# Designing a four-helix minibinder against a DUF1934 domain-containing protein, one mutant at a time

Target, a DUF1934 domain-containing protein: MSGNKNIITVSEDFINKSLRKKILSSPAGEYISDYKVMFSGGYIYLELALQVKTLGSIAAKYRLEIVDLVFRPGDHRLIVDYTEDVSSTGSLVQSLILKAAGLKGGTFLQTVVGMANPPGIRADSKSCSVDLEQLINFDSEFFSMLILEYLDCRDGMLQMTYQLTL

Starting binder, an 82-residue minibinder: SFDEIVRRYERGELSEDEATELLIEEIRKARSPRELIDRLVAALRFLEREAARRGEGGSPKYHFLSILIDILDHAEVEAADN

This is the structural model for those sequences.
């Protein structure tokens, strides 16, 4: 029975609504003017409105699958597989950016991450890894008490198991 | 209690290290995993306020930390059947 597991559940509504102002005010808000997250069918669907200086607004849609979540003392990482659909006036922006970056068969995400070189974020054409240690201060002794593992992502909910080490 | 420890720290009666050790003990006294998560969140918010008081709260790492704390605070927490 699922009642034998310790579960933390995060709704897409909380992320989309209650966290919206804080997320768009974060360093990510320099590049992202809007977003929407949906948890469905084992995937995270992420819609982004991006601001690119010379090219205007870009709509990017991603389907993410969590391959691994590591959340324990000394190691906080997220690895996703992804596919993308990027458009502004059709696929012209994606083609131009890929050609300018010289990547054969690449993705918009791979190109942007390679150009911006954000801390802790790496991408190839199929996967993206995020070293959360570079993005969040985990130095607190309080984080040594919490271990998370990915469980499921569906029906508007992200579920993780938790362990509390006392 | 948790609130009393924070008040003692804010009055200057405890060092940060002393307050941290006492808060860890208060987290350990939680009677359920949900209560323990709530106390953990409270402790993390205490640290967030301290970072802000020191002028450190504007850095990228603390901004994303604040988002993580909000997620933990508002998540639904289910314990295994006992």
């Amino acid at each position: 029975m699922s009642g034998n597991k310790n579960i933390i559940t995060v709704s897409e509504d909380f992320i989309n609504k209650s966290l919206r102002k804080k997320i768009l005010s974060s360093p990510a808000g320099e590049y992202i003017s809007d977003y929407k997250v949906m948890f469905s069918g084992g995937y995270i669907y992420l819609e982004l409105a991006l601001q690119v200086k010379t090219l205007g607004s870009i709509a990017a849609k991603y389907r993410l699958e969590i391959v691994d979540l590591v959340f324990r003392p000394g190691d906080h990482r997220l690895i996703v597989d992804y596919t993308e659909d990027v458009s502004s006036t059709g696929s012209l922006v994606q083609s131009l950016i890929l050609k300018a970056a010289g990547l054969k068969g690449g993705t918009f995400l791979q190109t942007v991450v390679g150009m911006a070189n954000p801390p802790g974020i790496r991408a190839d054409s199929k996967s993206c890894s995020v070293d959360l240690e570079q993005l969040i201060n985990f130095d607190s002794e309080f984080f040594s008490m919490l271990i998370l593992e990915y469980l499921d992502c569906r029906d508007g909910m992200l579920q993780m198991t938790y362990q509390l080490t006392l | 209690s948790f609130d009393e420890i924070v008040r003692r720290y804010e009055r200057g009666e405890l060092s940060e290290d002393e307050a941290t050790e006492l808060l860890i003990e208060e987290i350990r006294k939680a009677r359920s995993p949900r209560e323990l998560i709530d106390r953990l969140v409270a402790a993390l918010r205490f640290l967030e306020r301290e970072a802000a008081r020191r002028g450190e709260g504007g850095s990228p790492k603390y901004h994303f930390l604040s988002i993580l704390i909000d997620i933990l605070d508002h998540a639904e927490v289910e314990a295994a059947d006992n």

The site combined a strand edge (N6 to V10, plus Y162 and L164), a helix carrying L19, K22 and I23, and a greasy patch around F142, F143 and L146. In the starting design, binder helices 2 and 3 covered F142, helix 4 ran from P27 and I136 down to L19, and the short C-terminal strand paired with T9 and I7 through its backbone. Everything here, structures and rankings alike, is a prediction model's opinion of the interface; nothing was measured in a lab. Each mutant was compared with the baseline, meaning the best design so far.

## 1. L44→F

This substitution in helix 3 ranked higher than the baseline and was carried forward. L44 had touched the target's F142 and F143. F44 kept both and added L146, while nearby L40 picked up M145. The likely reason is size: a larger, aromatic side chain covers more of a hydrophobic patch.

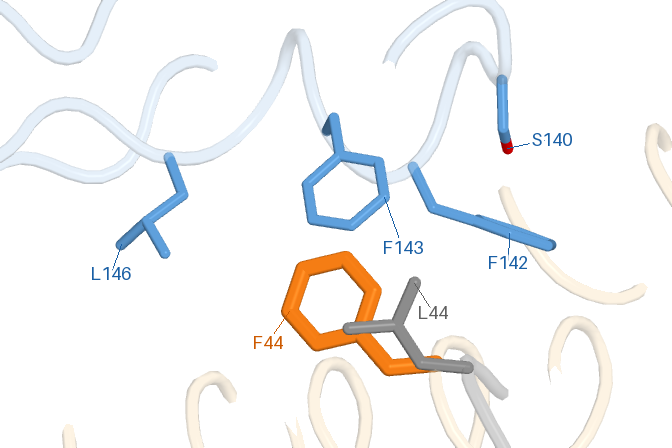
Close-up of L44→F with target residues S140, F142, F143 and L146; the old side chain is gray, the new one orange and the target blue. The close-ups each come from a single predicted structure, whose polar contacts are dashed; the text goes by what most predictions agree on, which may be fewer bonds.

## 2. L72→A + A75→Q

Predicted affinity decreased sharply for this pair, so the baseline stayed put. L72, in helix 4, had made light contact with the target's L146, and A75, in the loop after it, had brushed I8, T9 and V10. The mutant's complex was not modelled reliably enough to read new contacts. Trimming L72 removes hydrophobic surface and Q75 adds polar bulk, and either could have contributed; the pair doesn't say which.

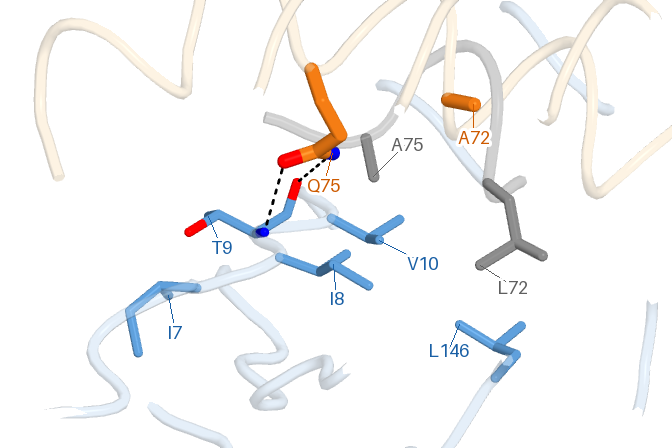
Close-up of L72→A and A75→Q with target residues I7, I8, T9, V10 and L146.

## 3. I37→R

On its own, this helix 3 substitution was predicted to be neutral, and it was not kept. I37 had rested against the target's Y162 and L164; R37 kept only a glancing contact with Y162. Around it, T20 gained E141 and I27 gained L164, while L40 lost F142 and M145. These gains and losses may roughly have cancelled out.

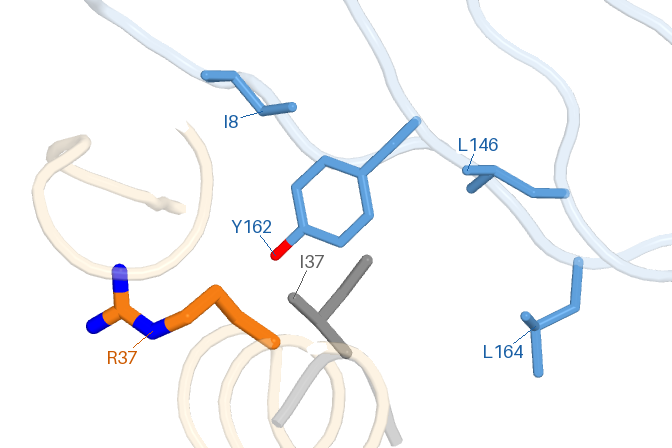
Close-up of I37→R with target residues I8, L146, Y162 and L164.

## 4. A80→Y + D81→Q

The modelled interface deteriorated with this pair at the C-terminal tail, and the baseline was unchanged. A80 had sat on the target's N4 and K5, with its backbone bonded to N6. Y80 reached K5, N6 and I7 and formed a backbone pairing with K5. D81, however, had paired through its backbone with G3, and Q81 held nothing steadily. Losing that last anchor may have outweighed the tyrosine's extra contact, though the two edits were not separated.

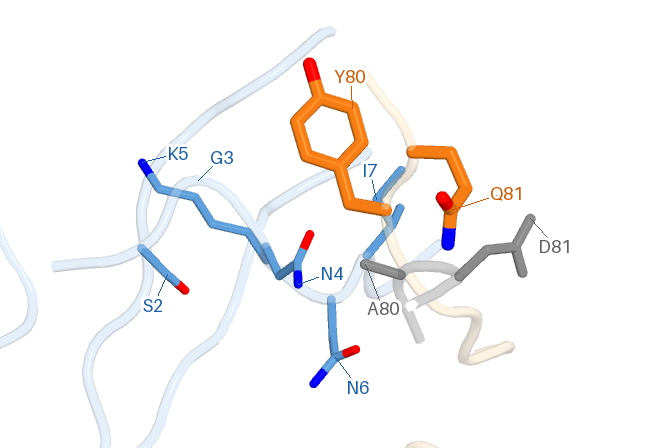
Close-up of A80→Y and D81→Q with target residues S2, G3, N4, K5, N6 and I7.

## 5. F2→M + I37→R

Predicted binding was improved, and both substitutions entered the baseline. Residue 2, in helix 1, had no steady contact with the target before or after. R37 again swapped I37's hold on Y162 and L164 for a light touch on Y162, while R28 gained a hydrogen bond to the target's S2. Since I37→R alone had been neutral, the gain depended on F2→M or on the combination, and the contacts don't explain how.

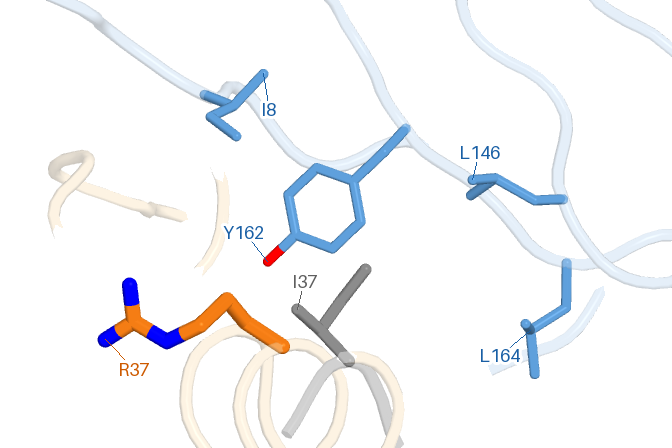
Close-up of I37→R with target residues I8, L146, Y162 and L164.

## 6. P33→L + A43→N

This helix 3 pair ranked far lower, and the baseline stood. P33 had touched the target's N6 and offered a backbone hydrogen bond to Y162; A43 had sat against F142. No dependable pose emerged for the mutant, so its contacts can't be compared. A polar asparagine facing the aromatic F142 is a plausible liability, but the leucine may share the blame.

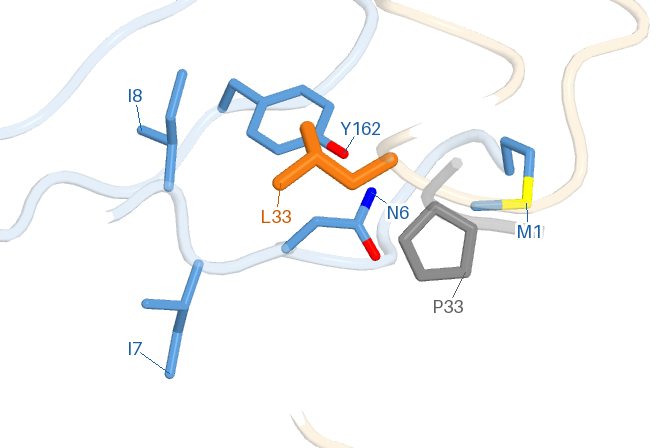
Close-up of P33→L, with the variant laid onto the earlier design's pose, near target residues M1, N6, I7, I8 and Y162.

## 7. L36→R + I71→L

Predicted affinity fell a long way, and neither substitution was kept. In helix 3, L36 had covered the target's Y162 and L164; R36 held only L164. In helix 4, L71 actually reached further than I71, adding V10 and F14 to L19. Those extra contacts did not rescue the mutant. A charged side chain on a hydrophobic surface is the likelier problem, though the pair can't prove it.

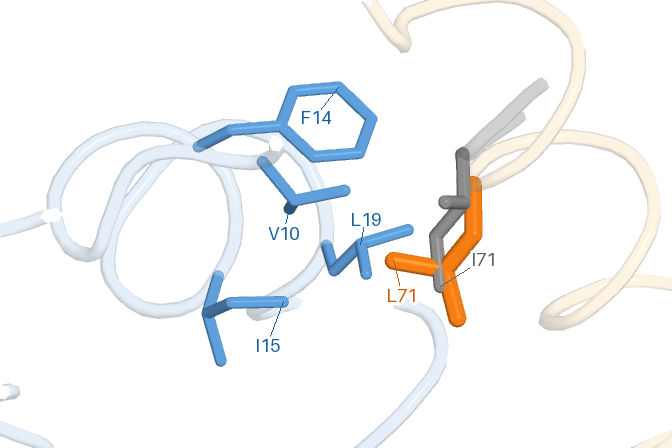
Close-up of I71→L with target residues V10, F14, I15 and L19.

## 8. R28→L + V77→I

Together these were predicted to be strongly deleterious, leaving the baseline as it was. R28, in helix 2, had hydrogen-bonded to the target's S2 and T165, including T165's backbone, and had lain against M145. L28 cannot make side-chain hydrogen bonds and touched only L166. In the C-terminal strand, I77 kept Y162 but lost V77's contact with I8. The lost polar contacts at 28 probably mattered, but position 77 was not tested separately.

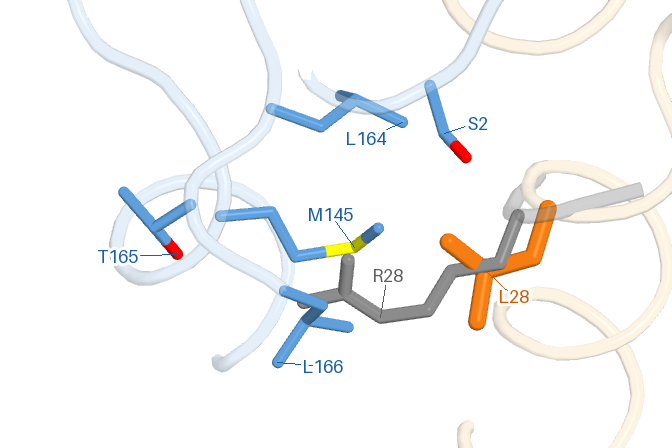
Close-up of R28→L with target residues S2, M145, L164, T165 and L166.

## 9. F44→L

Undoing the first substitution in the newer baseline made the mutant rank far lower, so F44 stayed. F44 had touched the target's F142, F143 and L146; L44 kept only F143. R28 also lost its contacts with S2 and M145. This fits the earlier inference that the patch favors a large aromatic side chain.

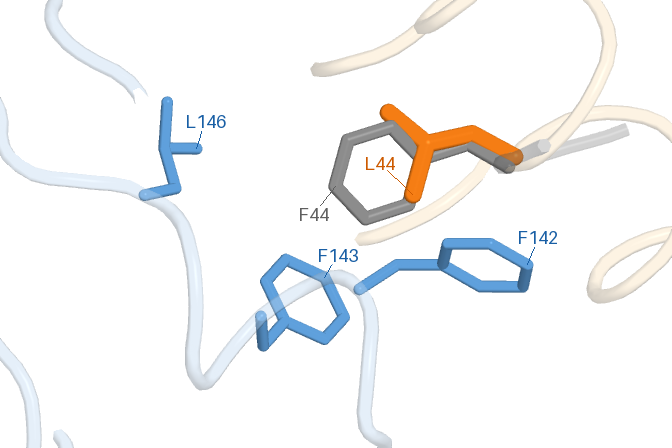
Close-up of F44→L with target residues F142, F143 and L146.

## 10. I27→F + L36→Q

The modelled interface deteriorated badly, and the baseline held. I27, in helix 2, had touched the target's F142, M145 and L164, but F27 retained only L164. Q36 gained a hydrogen bond to N6 and kept Y162, yet lost L164. Added aromatic bulk doesn't help if it fails to fit, and a polar group at 36 may suit its greasy neighbors poorly. How the damage was split is unknown.

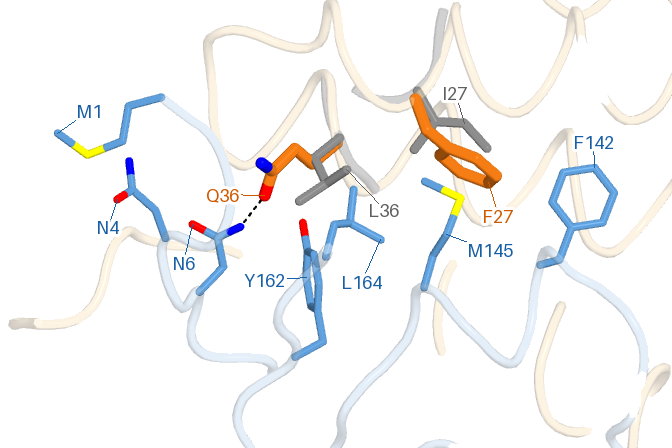
Close-up of I27→F and L36→Q with target residues M1, N4, N6, F142, M145, Y162 and L164.

## 11. A75→N

This single loop substitution reduced predicted binding, and A75 was retained. Locally it looked like a gain: N75 kept the target's I8, added T9 and hydrogen-bonded to T9's backbone. Elsewhere, P33 lost N6 and its backbone bond to Y162, and F44 lost F142. The new hydrogen bond apparently did not pay for those losses.

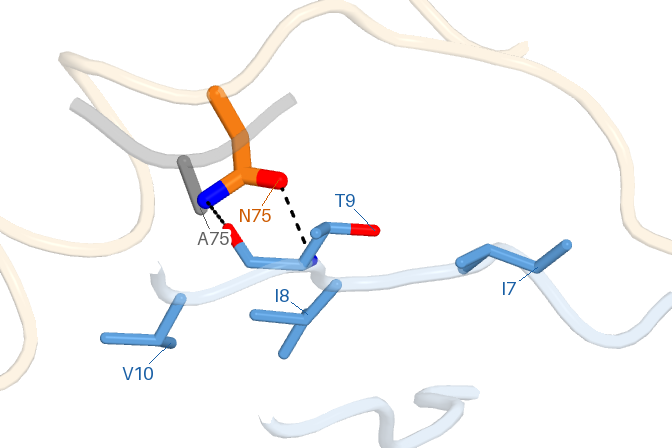
Close-up of A75→N with target residues I7, I8, T9 and V10.

## 12. L40→N + D70→W

Predicted affinity dropped heavily, and the baseline did not move. L40, in helix 3, had lightly touched the target's L146, Y162 and L164; N40 traded this for a hydrogen bond and contact with Y162. In helix 4, D70 had formed a salt bridge with K22. W70 spread over F14, L19 and K22 but, being uncharged, could not replace it. Either change could have hurt.

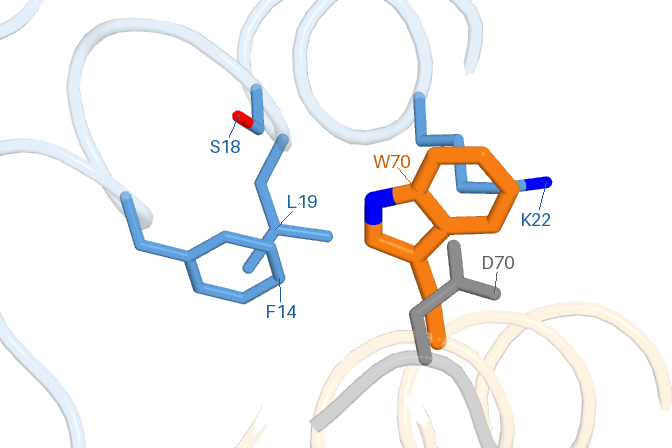
Close-up of D70→W with target residues F14, S18, L19 and K22.

## 13. I67→L

This helix 4 substitution was predicted to be neutral, so the baseline was kept. I67 had lightly touched the target's L19, K22 and I23; L67 sat more firmly on L19 and K22. The two side chains are similar in size and greasiness, which probably explains the small effect.

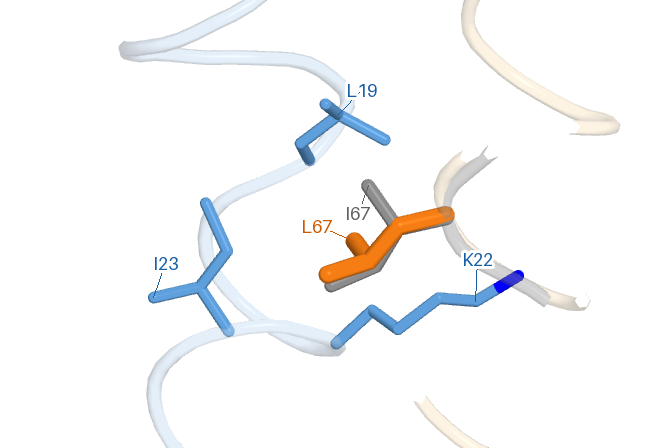
Close-up of I67→L with target residues L19, K22 and I23.

## 14. E78→D + A80→D

The pair ranked far lower and was dropped. D78 preserved the backbone pairing with the target's I7. D80 fared differently: A80's backbone pairing with K5 and its contact with I7 both vanished, leaving a faint touch on K5. Opposite charge near K5 evidently did not compensate for the lost strand pairing, although E78→D may have contributed.

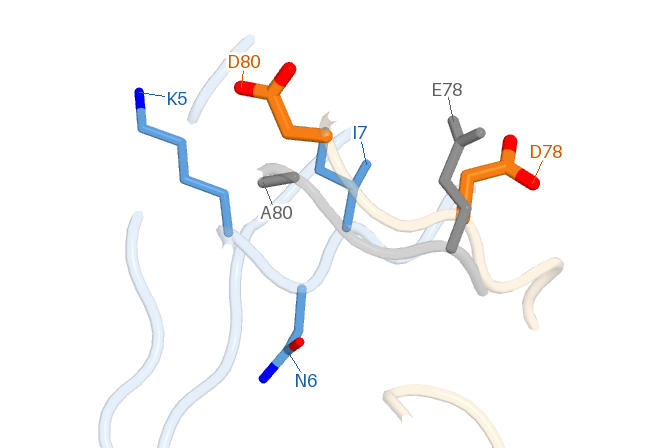
Close-up of E78→D and A80→D with target residues K5, N6 and I7.

## 15. Y62→L + F64→Y

Predicted binding was greatly reduced, and the baseline remained. Residue 62 held nothing steadily in either version. F64, in helix 4, had touched the target's F71, I136, F138 and F143, while Y64 kept only I136 and F143. Tyrosine's added hydroxyl may sit poorly among so many hydrophobic residues, but the two substitutions were not tested apart.

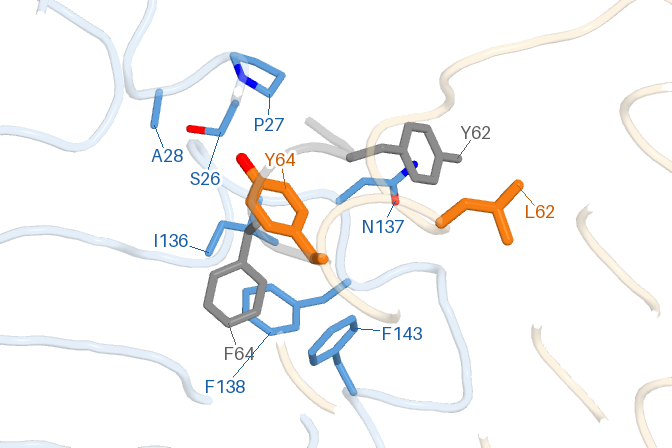
Close-up of Y62→L and F64→Y with target residues S26, P27, A28, I136, N137, F138 and F143.

## 16. L40→A

Alone, this substitution was predicted to be highly deleterious, so L40 stayed. Its contacts with the target's L146, Y162 and L164 had been light, and A40 kept only a trace of L164. I27 also lost M145 and L164, and R28 lost its bond to S2. The smaller side chain probably left a gap that its neighbors could not fill.

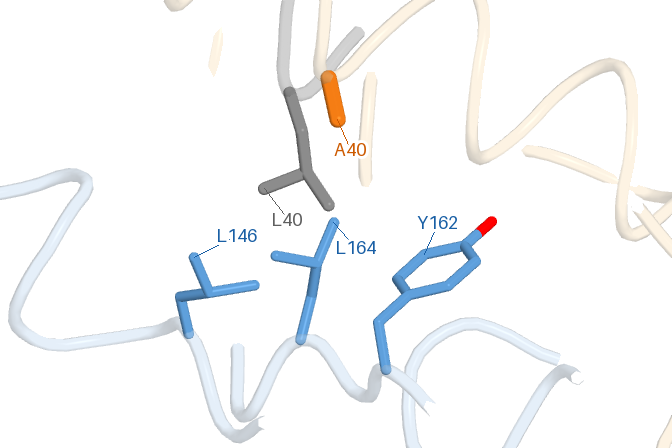
Close-up of L40→A with target residues L146, Y162 and L164.

## 17. I67→L + L68→F

This helix 4 pair ranked higher than the baseline, and both substitutions were adopted. L67 settled on the target's L19, K22 and I23. F68 kept L68's contact with F143 and added F71, while F64 shifted off those two residues and onto L135. Because I67→L alone had been neutral, the improvement probably needed the larger aromatic at 68, alone or in combination.

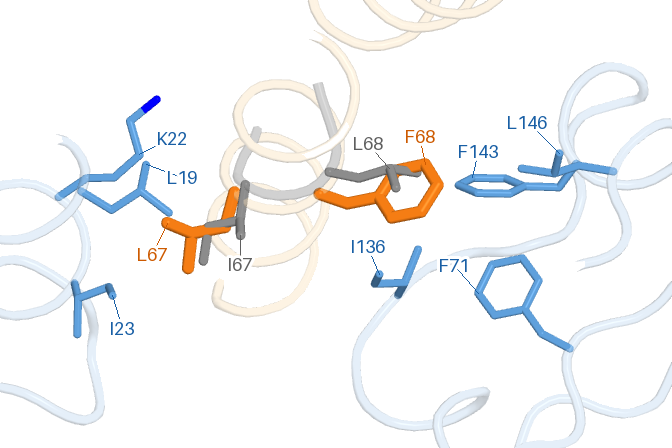
Close-up of I67→L and L68→F with target residues L19, K22, I23, F71, I136, F143 and L146.

## The final design

The last mutant was the overall best. It carried F2→M, I37→R, L44→F, I67→L and L68→F, and ranked far higher than the starting design.

Final binder: SMDEIVRRYERGELSEDEATELLIEEIRKARSPRELRDRLVAAFRFLEREAARRGEGGSPKYHFLSLFIDILDHAEVEAADN

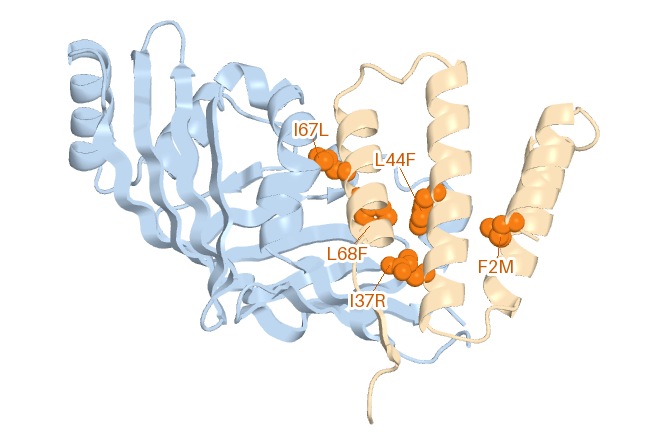
The whole final complex, with the target pale blue, the binder pale orange and the side chains that differ from the start shown as orange spheres.

## What this target wants from a binder

The predictions favor a large aromatic at position 44, against the target's F142, F143 and L146; this is the best-supported lesson, since the substitution was tested in both directions. They also favor leucine at 40, where alanine alone was costly despite light contacts. Phenylalanine at 68, near F71 and F143, looks promising but was only tested alongside I67→L.

Position 36 seems to want a hydrophobic side chain over Y162 and L164, as both polar replacements came with large losses, though always with a partner edit. Keeping I27, P33, A43 and F64 is a sensible default on similarly shared evidence. Positions 37 and 67 were tolerant when changed alone.

Polar groups appear useful at particular spots: R28 beside S2 and T165, and D70 opposite K22. Each was lost only in a pair, so their individual worth is uncertain. At the strand edge, the predictions favor small A75 and A80, with backbone pairing to T9, I7 and K5 left undisturbed.

The main things to avoid are polar or shortened side chains facing the hydrophobic patch, and judging a substitution by its new contacts alone: N75, L71 and W70 all gained some in mutants that ranked lower.